The target, a stress responsive A/B barrel domain from Microbacteriaceae: MAIRHIVMWTLAGDDDAAKDEAAAEIGARLEGLIGVVPGIQSLRVSRNAAFADVNYDLVLVSVHDDVAALKAYQVHPVHSEVAAYIRSVVEQRASIDIEA

The starting design, a 94-residue minibinder: SGEELKERAKRLVEAGLENEDGREEFLEFIKELAEEMKGKSEDFYEMFSDFREAFKNMDFDDETYKARFADAFLDQIEEYIKAEETGDYRLQRQ

In silico complex, binder last:
């Protein structure tokens, strides 16, 4: 059963230019996992486009082959490097994993 | 203490990547760590269990993967230490 993995973040700090750079870097690093981490069917990072005062800033949507592939993604060393970077630039996080 | 756990974890993961005797010691350490989390956080329990499984199935001839595995594991140890300090055991998967 394929799993759609959805993670949203708010970016830390008050500097809009720094936040734009962080969002771009998160996107580049996460999308760079395609072809490196097995079992990723698709992966896209997108910016919030409306209601900036109340919405999260950034979203990851990825589809993985099954729950086992998602678990392997979470502990894959290249993903772990990306996750460490994300933790250094985000403030809030919410997520859901659903059947694709 | 957090510093003692971090130093022990570093020593054990490095030994585990070096030879067969170290491998058994590391697998036991990470199993014990995961079991300690069972009453505190299902998220950390599952994450350490998944690290243990990834280590068991690793291609030990892949030197790049091995080096990065140690860093990934120690990063997760740091997240656990932060959880102990703050009392917030919610693991933030990305």
């Amino acid at each position: 059963m394929a799993i759609r993995h959805i993670v949203m973040w708010t970016l830390a700090g008050d500097d809009d230019a720094a936040k734009d750079e962080a969002a771009a870097e998160i996107g580049a690093r996460l999308e760079g996992l395609i072809g490196v981490v097995p079992g990723i069917q698709s992966l896209r990072v997108s910016r919030n486009a409306a209601f900036a005062d109340v919405n999260y800033d950034l979203v990851l949507v990825s589809v993985h082959d099954d729950v086992a592939a998602l678990k392997a993604y979470q502990v894959h060393p290249v993903h772990s490097e990306v996750a460490a970077y994300i933790r250094s630039v985000v403030e809030q996080r919410a997520s859901i994993d659903i059947e694709a | 203490s957090g510093e003692e756990l971090k130093e022990r974890a570093k020593r054990l993961v490095e030994a585990g990547l070096e030879n067969e005797d170290g491998r058994e010691e590391f697998l036991e350490f990470i199993k014990e760590l995961a079991e300690e989390m069972k009453g505190k956080s299902e998220d950390f329990y599952e994450m350490f269990s998944d690290f243990r499984e990834a280590f068991k199935n690793m291609d030990f001839d892949d030197e790049t993967y091995k080096a990065r595995f140690a860093d990934a594991f120690l990063d997760q140890i740091e997240e656990y230490i932060k959880a102990e300090e703050t009392g917030d055991y919610r693991l933030q998967r990305q």

The site centered on target residues K71 to R87, a mostly helical stretch, together with nearby strands. In the binder's third helix, D50 and F51 lay against target K71 and V75. In its fourth, Y65, R68 and A72 gathered around target P77, while salt bridges joined R68 to target E81, and D75 and E79 to target R87. The binder's tail ended in Q94, which reached target strand residues H5 and W9. All structures and binding outcomes here were computed by a model, and none was measured experimentally.

The first variant, E79Q, neutralized a fourth-helix glutamate that had paired with target R87. Predicted binding improved, and the substitution was kept. Q79 still rested against that arginine without the salt bridge. Binder D75 may have made a second acid unnecessary, although the contacts alone did not explain the gain.

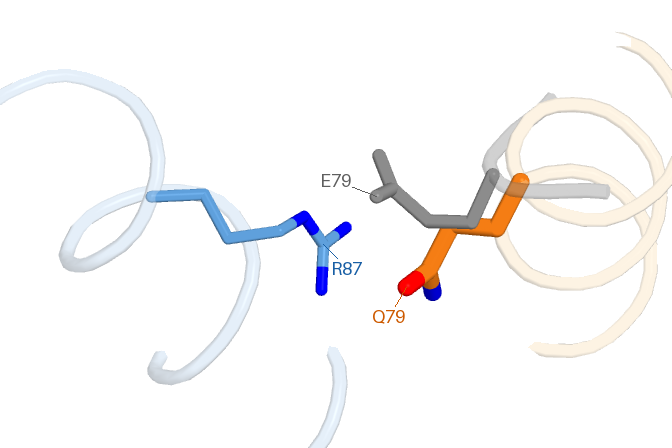
E79Q beside target R87, with the old side chain in gray, the new one in orange and the target in blue. These views use one predicted model apiece and draw its polar contacts as dashes; the text goes by what most predictions agree on, which may be fewer bonds.

F51A/A54F moved an aromatic ring along the third helix, where F51 had pressed on target V75 and A54 had only grazed it. Predicted binding was greatly reduced relative to the best design so far. The binder could not be placed reliably, suggesting that a ring at 54 could not stand in for one at 51.

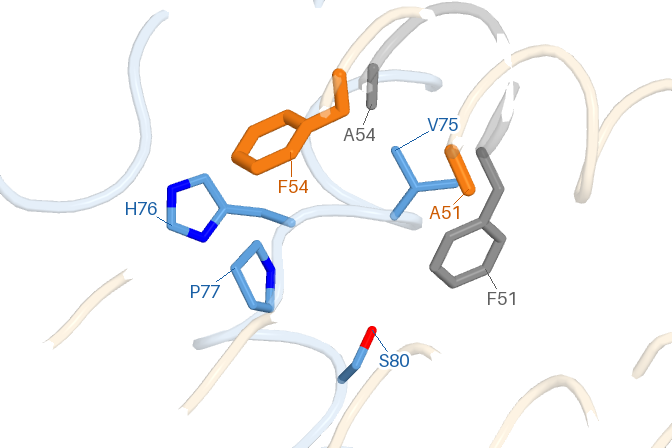
F51A and A54F with target V75, H76, P77 and S80.

G16A/F51A removed the same ring from target V75 and replaced a first-helix glycine that had no regular target contact. Predicted binding again fell sharply, with no dependable bound structure. Lost hydrophobic packing at 51 was a plausible shared cause, though neither variant isolated it.

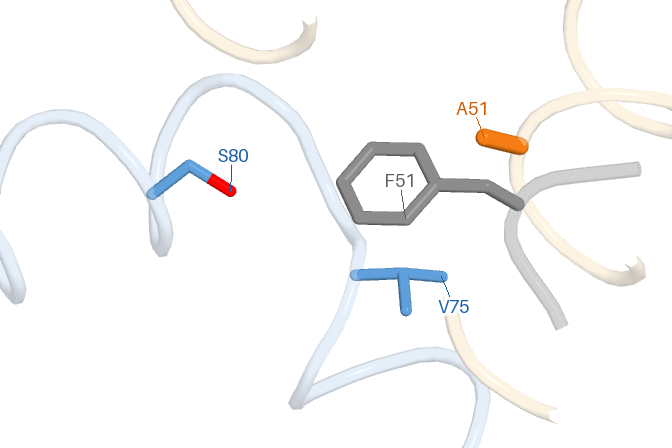
F51A with target V75 and S80.

Q79E/Q94N restored the acid beside target R87 and shortened the terminal glutamine, which had hydrogen-bonded to target H5, W9, Q74 and H79 and touched A83 and I86. Predicted binding was reduced. N94 retained those hydrogen bonds but lost target A83, and E79 took over the salt bridge to target R87 from D75. Undoing the earlier gain could have accounted for the decline, leaving the effect of Q94N uncertain.

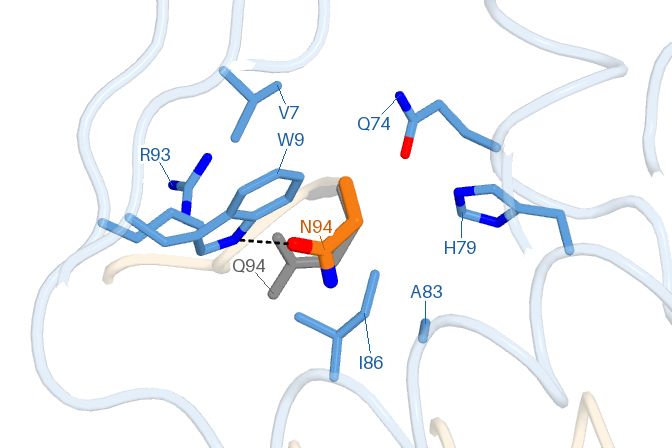
Q94N with target V7, W9, Q74, H79, A83, I86 and R93.

In E46G/D50L/R68P/D75N, E46 had lacked a steady partner, D50 had touched target K71, and R68 and D75 had formed salt bridges with target E81 and R87. The variant greatly reduced predicted binding and gave no trustworthy complex. Besides removing both charge pairs, it put glycine and proline into helices, which probably destabilized them.

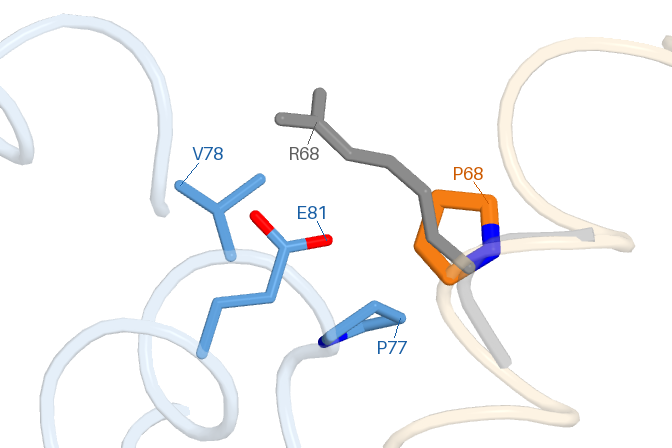
R68P, overlaid on the earlier design's pose, with target P77, V78 and E81.

F51R/R68K/D75N/R93N altered the ring on target V75, both salt-bridging residues, and binder R93, which had touched target Q74 and made a backbone hydrogen bond with target R93. Predicted binding dropped steeply, and the binder's position became uncertain. A charge facing valine was one likely liability among several.

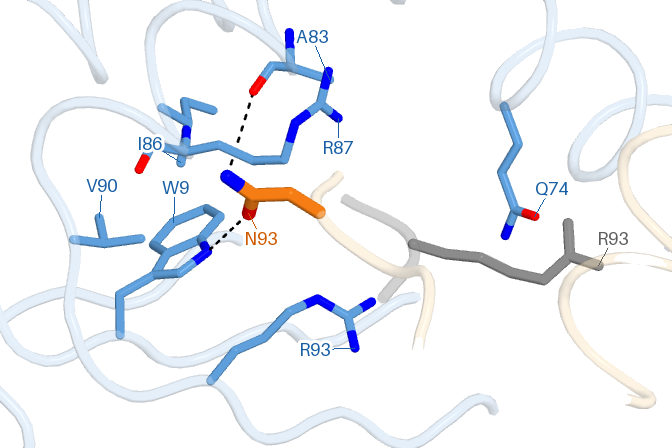
Binder R93N with target W9, Q74, A83, I86, R87, V90 and R93.

D50E/Y65P/R68F/Q94W replaced binder residues that had contacted target K71, P77, E81 and W9, respectively. A large reduction in predicted binding followed, with no reliable arrangement to inspect. Proline may have disrupted the fourth helix, or tryptophan may have been too bulky for the space that held Q94.

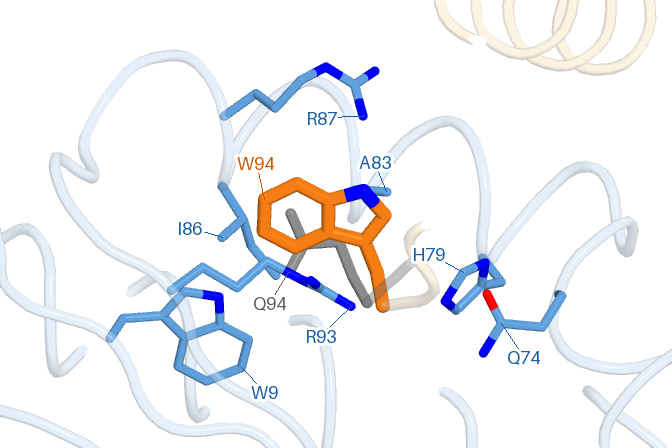
Q94W with target W9, Q74, H79, A83, I86, R87 and R93.

F51Q/Q76Y exchanged the ring on target V75 for an amide and put tyrosine at a fourth-helix position without lasting target contact. Predicted binding was strongly reduced, and the model could not settle on a complex. As with alanine and arginine, glutamine seemed a poor replacement for the broad nonpolar face of F51.

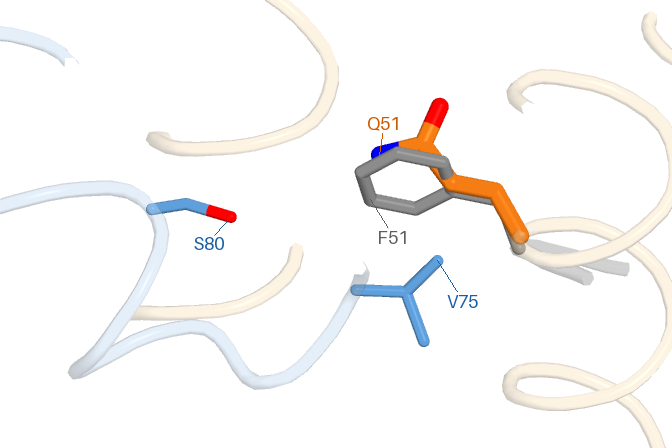
F51Q with target V75 and S80.

A54F/K56E/N57K/K66L enlarged the alanine at the edge of target V75 and changed three helical residues that had no consistent target partners. Predicted binding improved, and all four substitutions were carried forward. F54 covered target V75, H76 and P77, this time with F51 still present. Binder F69 met target P77 as Y65, R68 and A72 left it, Y65 reached target V78, and Q94 gained a hydrogen bond to target R93. The added ring was the likeliest contributor, since the other new residues stayed off the target, but it was not tested alone.

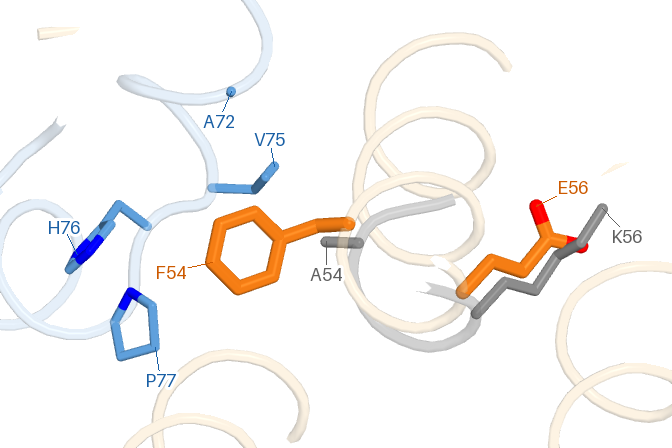
A54F and K56E with target A72, V75, H76 and P77.

Y65L/A70G changed two fourth-helix residues: Y65, by then against target H76 and V78, and A70, which had no stable contact. This pair improved predicted binding and joined the best design so far. L65 settled on target P77, G70 remained out of contact, and Q94 gained a backbone hydrogen bond with target Y73. The smaller leucine may have fitted the proline ring better beside F54 and F69, though an indirect effect of glycine remained possible.

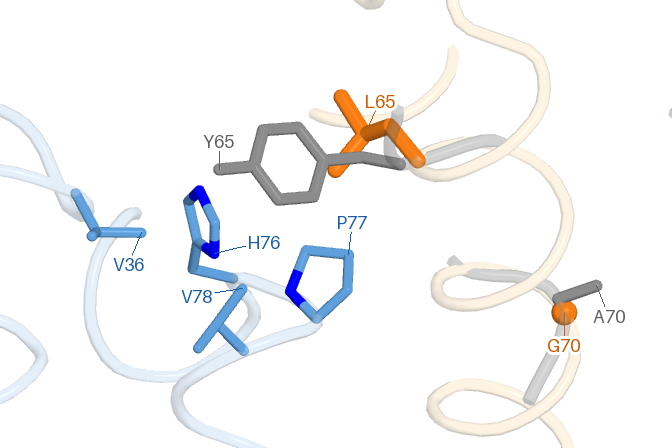
Y65L and A70G with target V36, H76, P77 and V78.

F51Q/L65Y replaced the phenylalanine on target V75 and the leucine on target P77. Predicted binding was much reduced, and no credible placement emerged. Both substitutions made the binder more polar where it faced hydrophobic side chains, which probably weakened the packing.

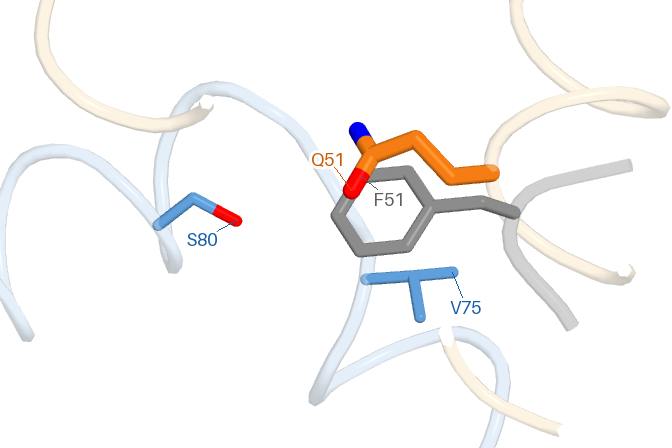
F51Q with target V75 and S80.

L12Y/F26L changed residues in the first and second helices, neither in steady contact with the target. Predicted binding improved, so both were retained. The new side chains also stayed clear of the target, and the contacts offered no explanation. A change in the binder's internal packing was one possibility.

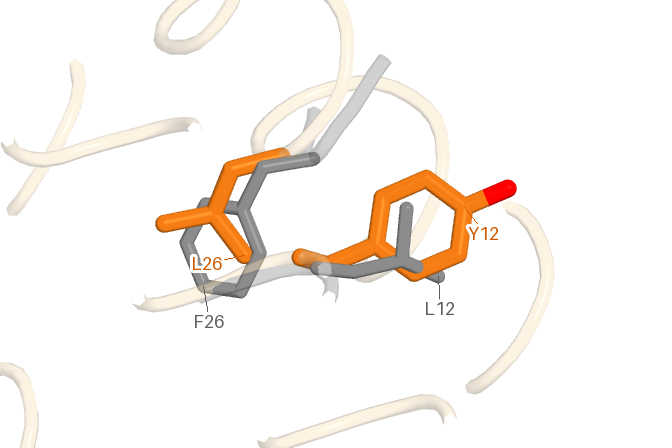
L12Y and F26L, with no target residue near enough to draw.

D50N/F51P/L65S/R68E changed D50 and F51, which had together covered target K71 and V75, L65 on target P77, and R68, the partner of target E81. Predicted binding fell far below that of the best design so far. The binder shifted: positions 50, 51 and 65 lost steady contact, F54 and F69 left target P77, and E68 touched it instead. New contacts from binder E46 and M47 around target K71 did not compensate. Lost hydrophobic surface, a helical proline and charge reversal could each have contributed.

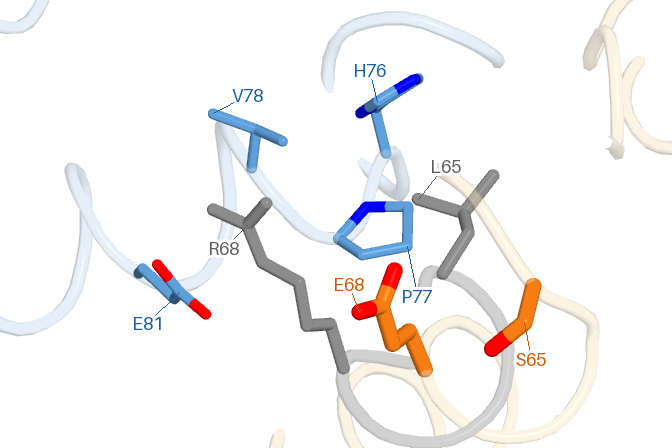
R68E and L65S with target H76, P77, V78 and E81.

F54A/R68N/Q92P/Q94N removed the ring spanning target V75 to P77 and the salt bridge to target E81, while altering tail residues that had touched target R93 and W9. The reduction in predicted binding was large, and the bound geometry was unresolved. Weakening the helical contacts and the tail together probably left too little to hold the binder in place.

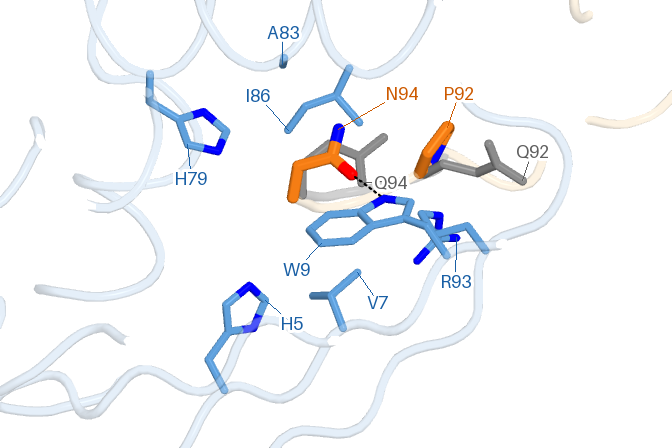
Q94N and Q92P with target H5, V7, W9, H79, A83, I86 and R93.

D21E lengthened a second-helix acid that had no regular target contact. Predicted binding was essentially unchanged, and the substitution was not kept. E21 found no target partner either, as might be expected of a conservative change outside the interface.

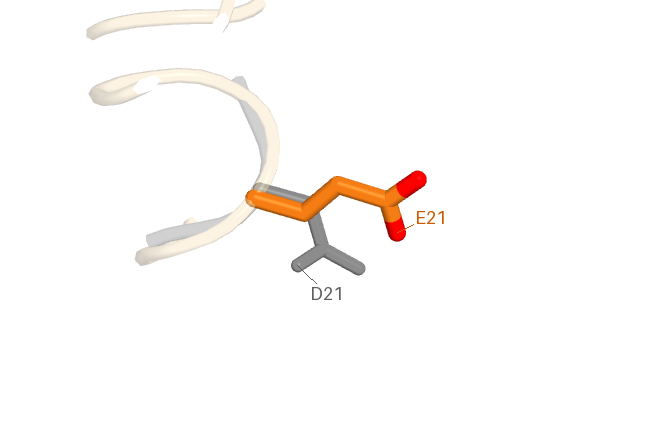
D21E, with no target residue near enough to draw.

E25A/L65Y removed a second-helix charge outside the interface and returned tyrosine in place of the leucine on target P77. Predicted binding was reduced. A25 made no steady contact, Y65 lay against target H76, and binder F69 also lost target P77. This supported a preference for leucine at 65, although E25A could have played a part.

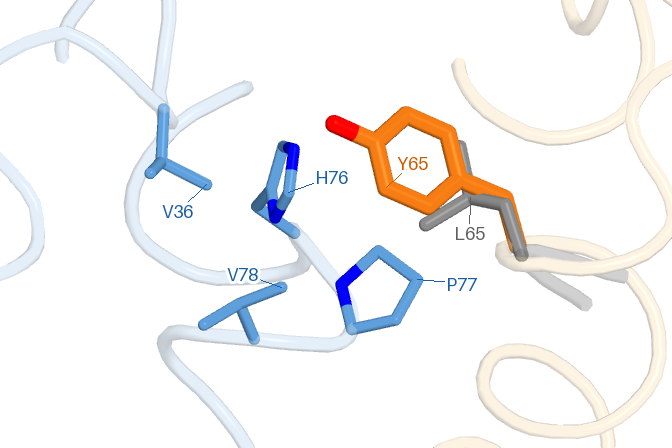
L65Y with target V36, H76, P77 and V78.

The best design overall carried L12Y/F26L/A54F/K56E/N57K/Y65L/K66L/A70G/E79Q. Its predicted binding was greatly improved over the start, and its interface was modelled with confidence.

Its sequence: SGEELKERAKRYVEAGLENEDGREELLEFIKELAEEMKGKSEDFYEMFSDFREFFEKMDFDDETLLARFGDAFLDQIEQYIKAEETGDYRLQRQ

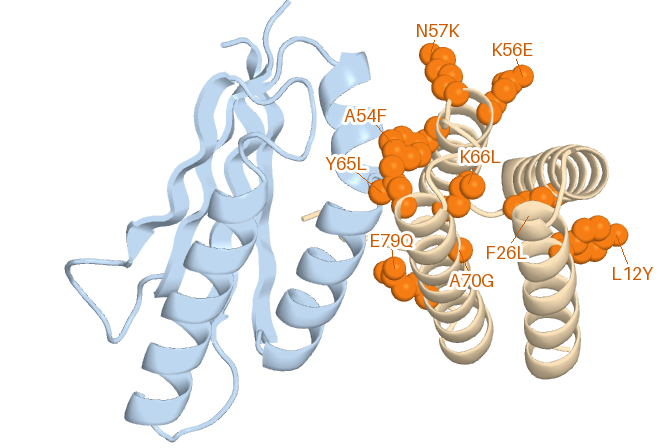
The final complex, with the target in pale blue, the binder in pale orange and side chains that differ from the start as orange spheres.

The predictions favored a hydrophobic cover over target V75, H76 and P77, made of phenylalanines at binder positions 51, 54 and 69 and a leucine at 65, with D50 alongside on target K71. Every variant lacking F51 fared far worse, although each also carried other substitutions. Beyond that patch, the favored designs paired binder R68 with target E81 and D75 with target R87, and preferred neutral glutamine to a second acid at 79. They also kept the binder's Q92, R93 and Q94 tail, whose terminal glutamine combined hydrogen bonds with packing against target W9, A83 and I86. The predictions argued against small or polar residues at 51 and, less firmly because the changes came in larger groups, against prolines in the contacting helices, loss of the salt bridges and a bulky terminal residue.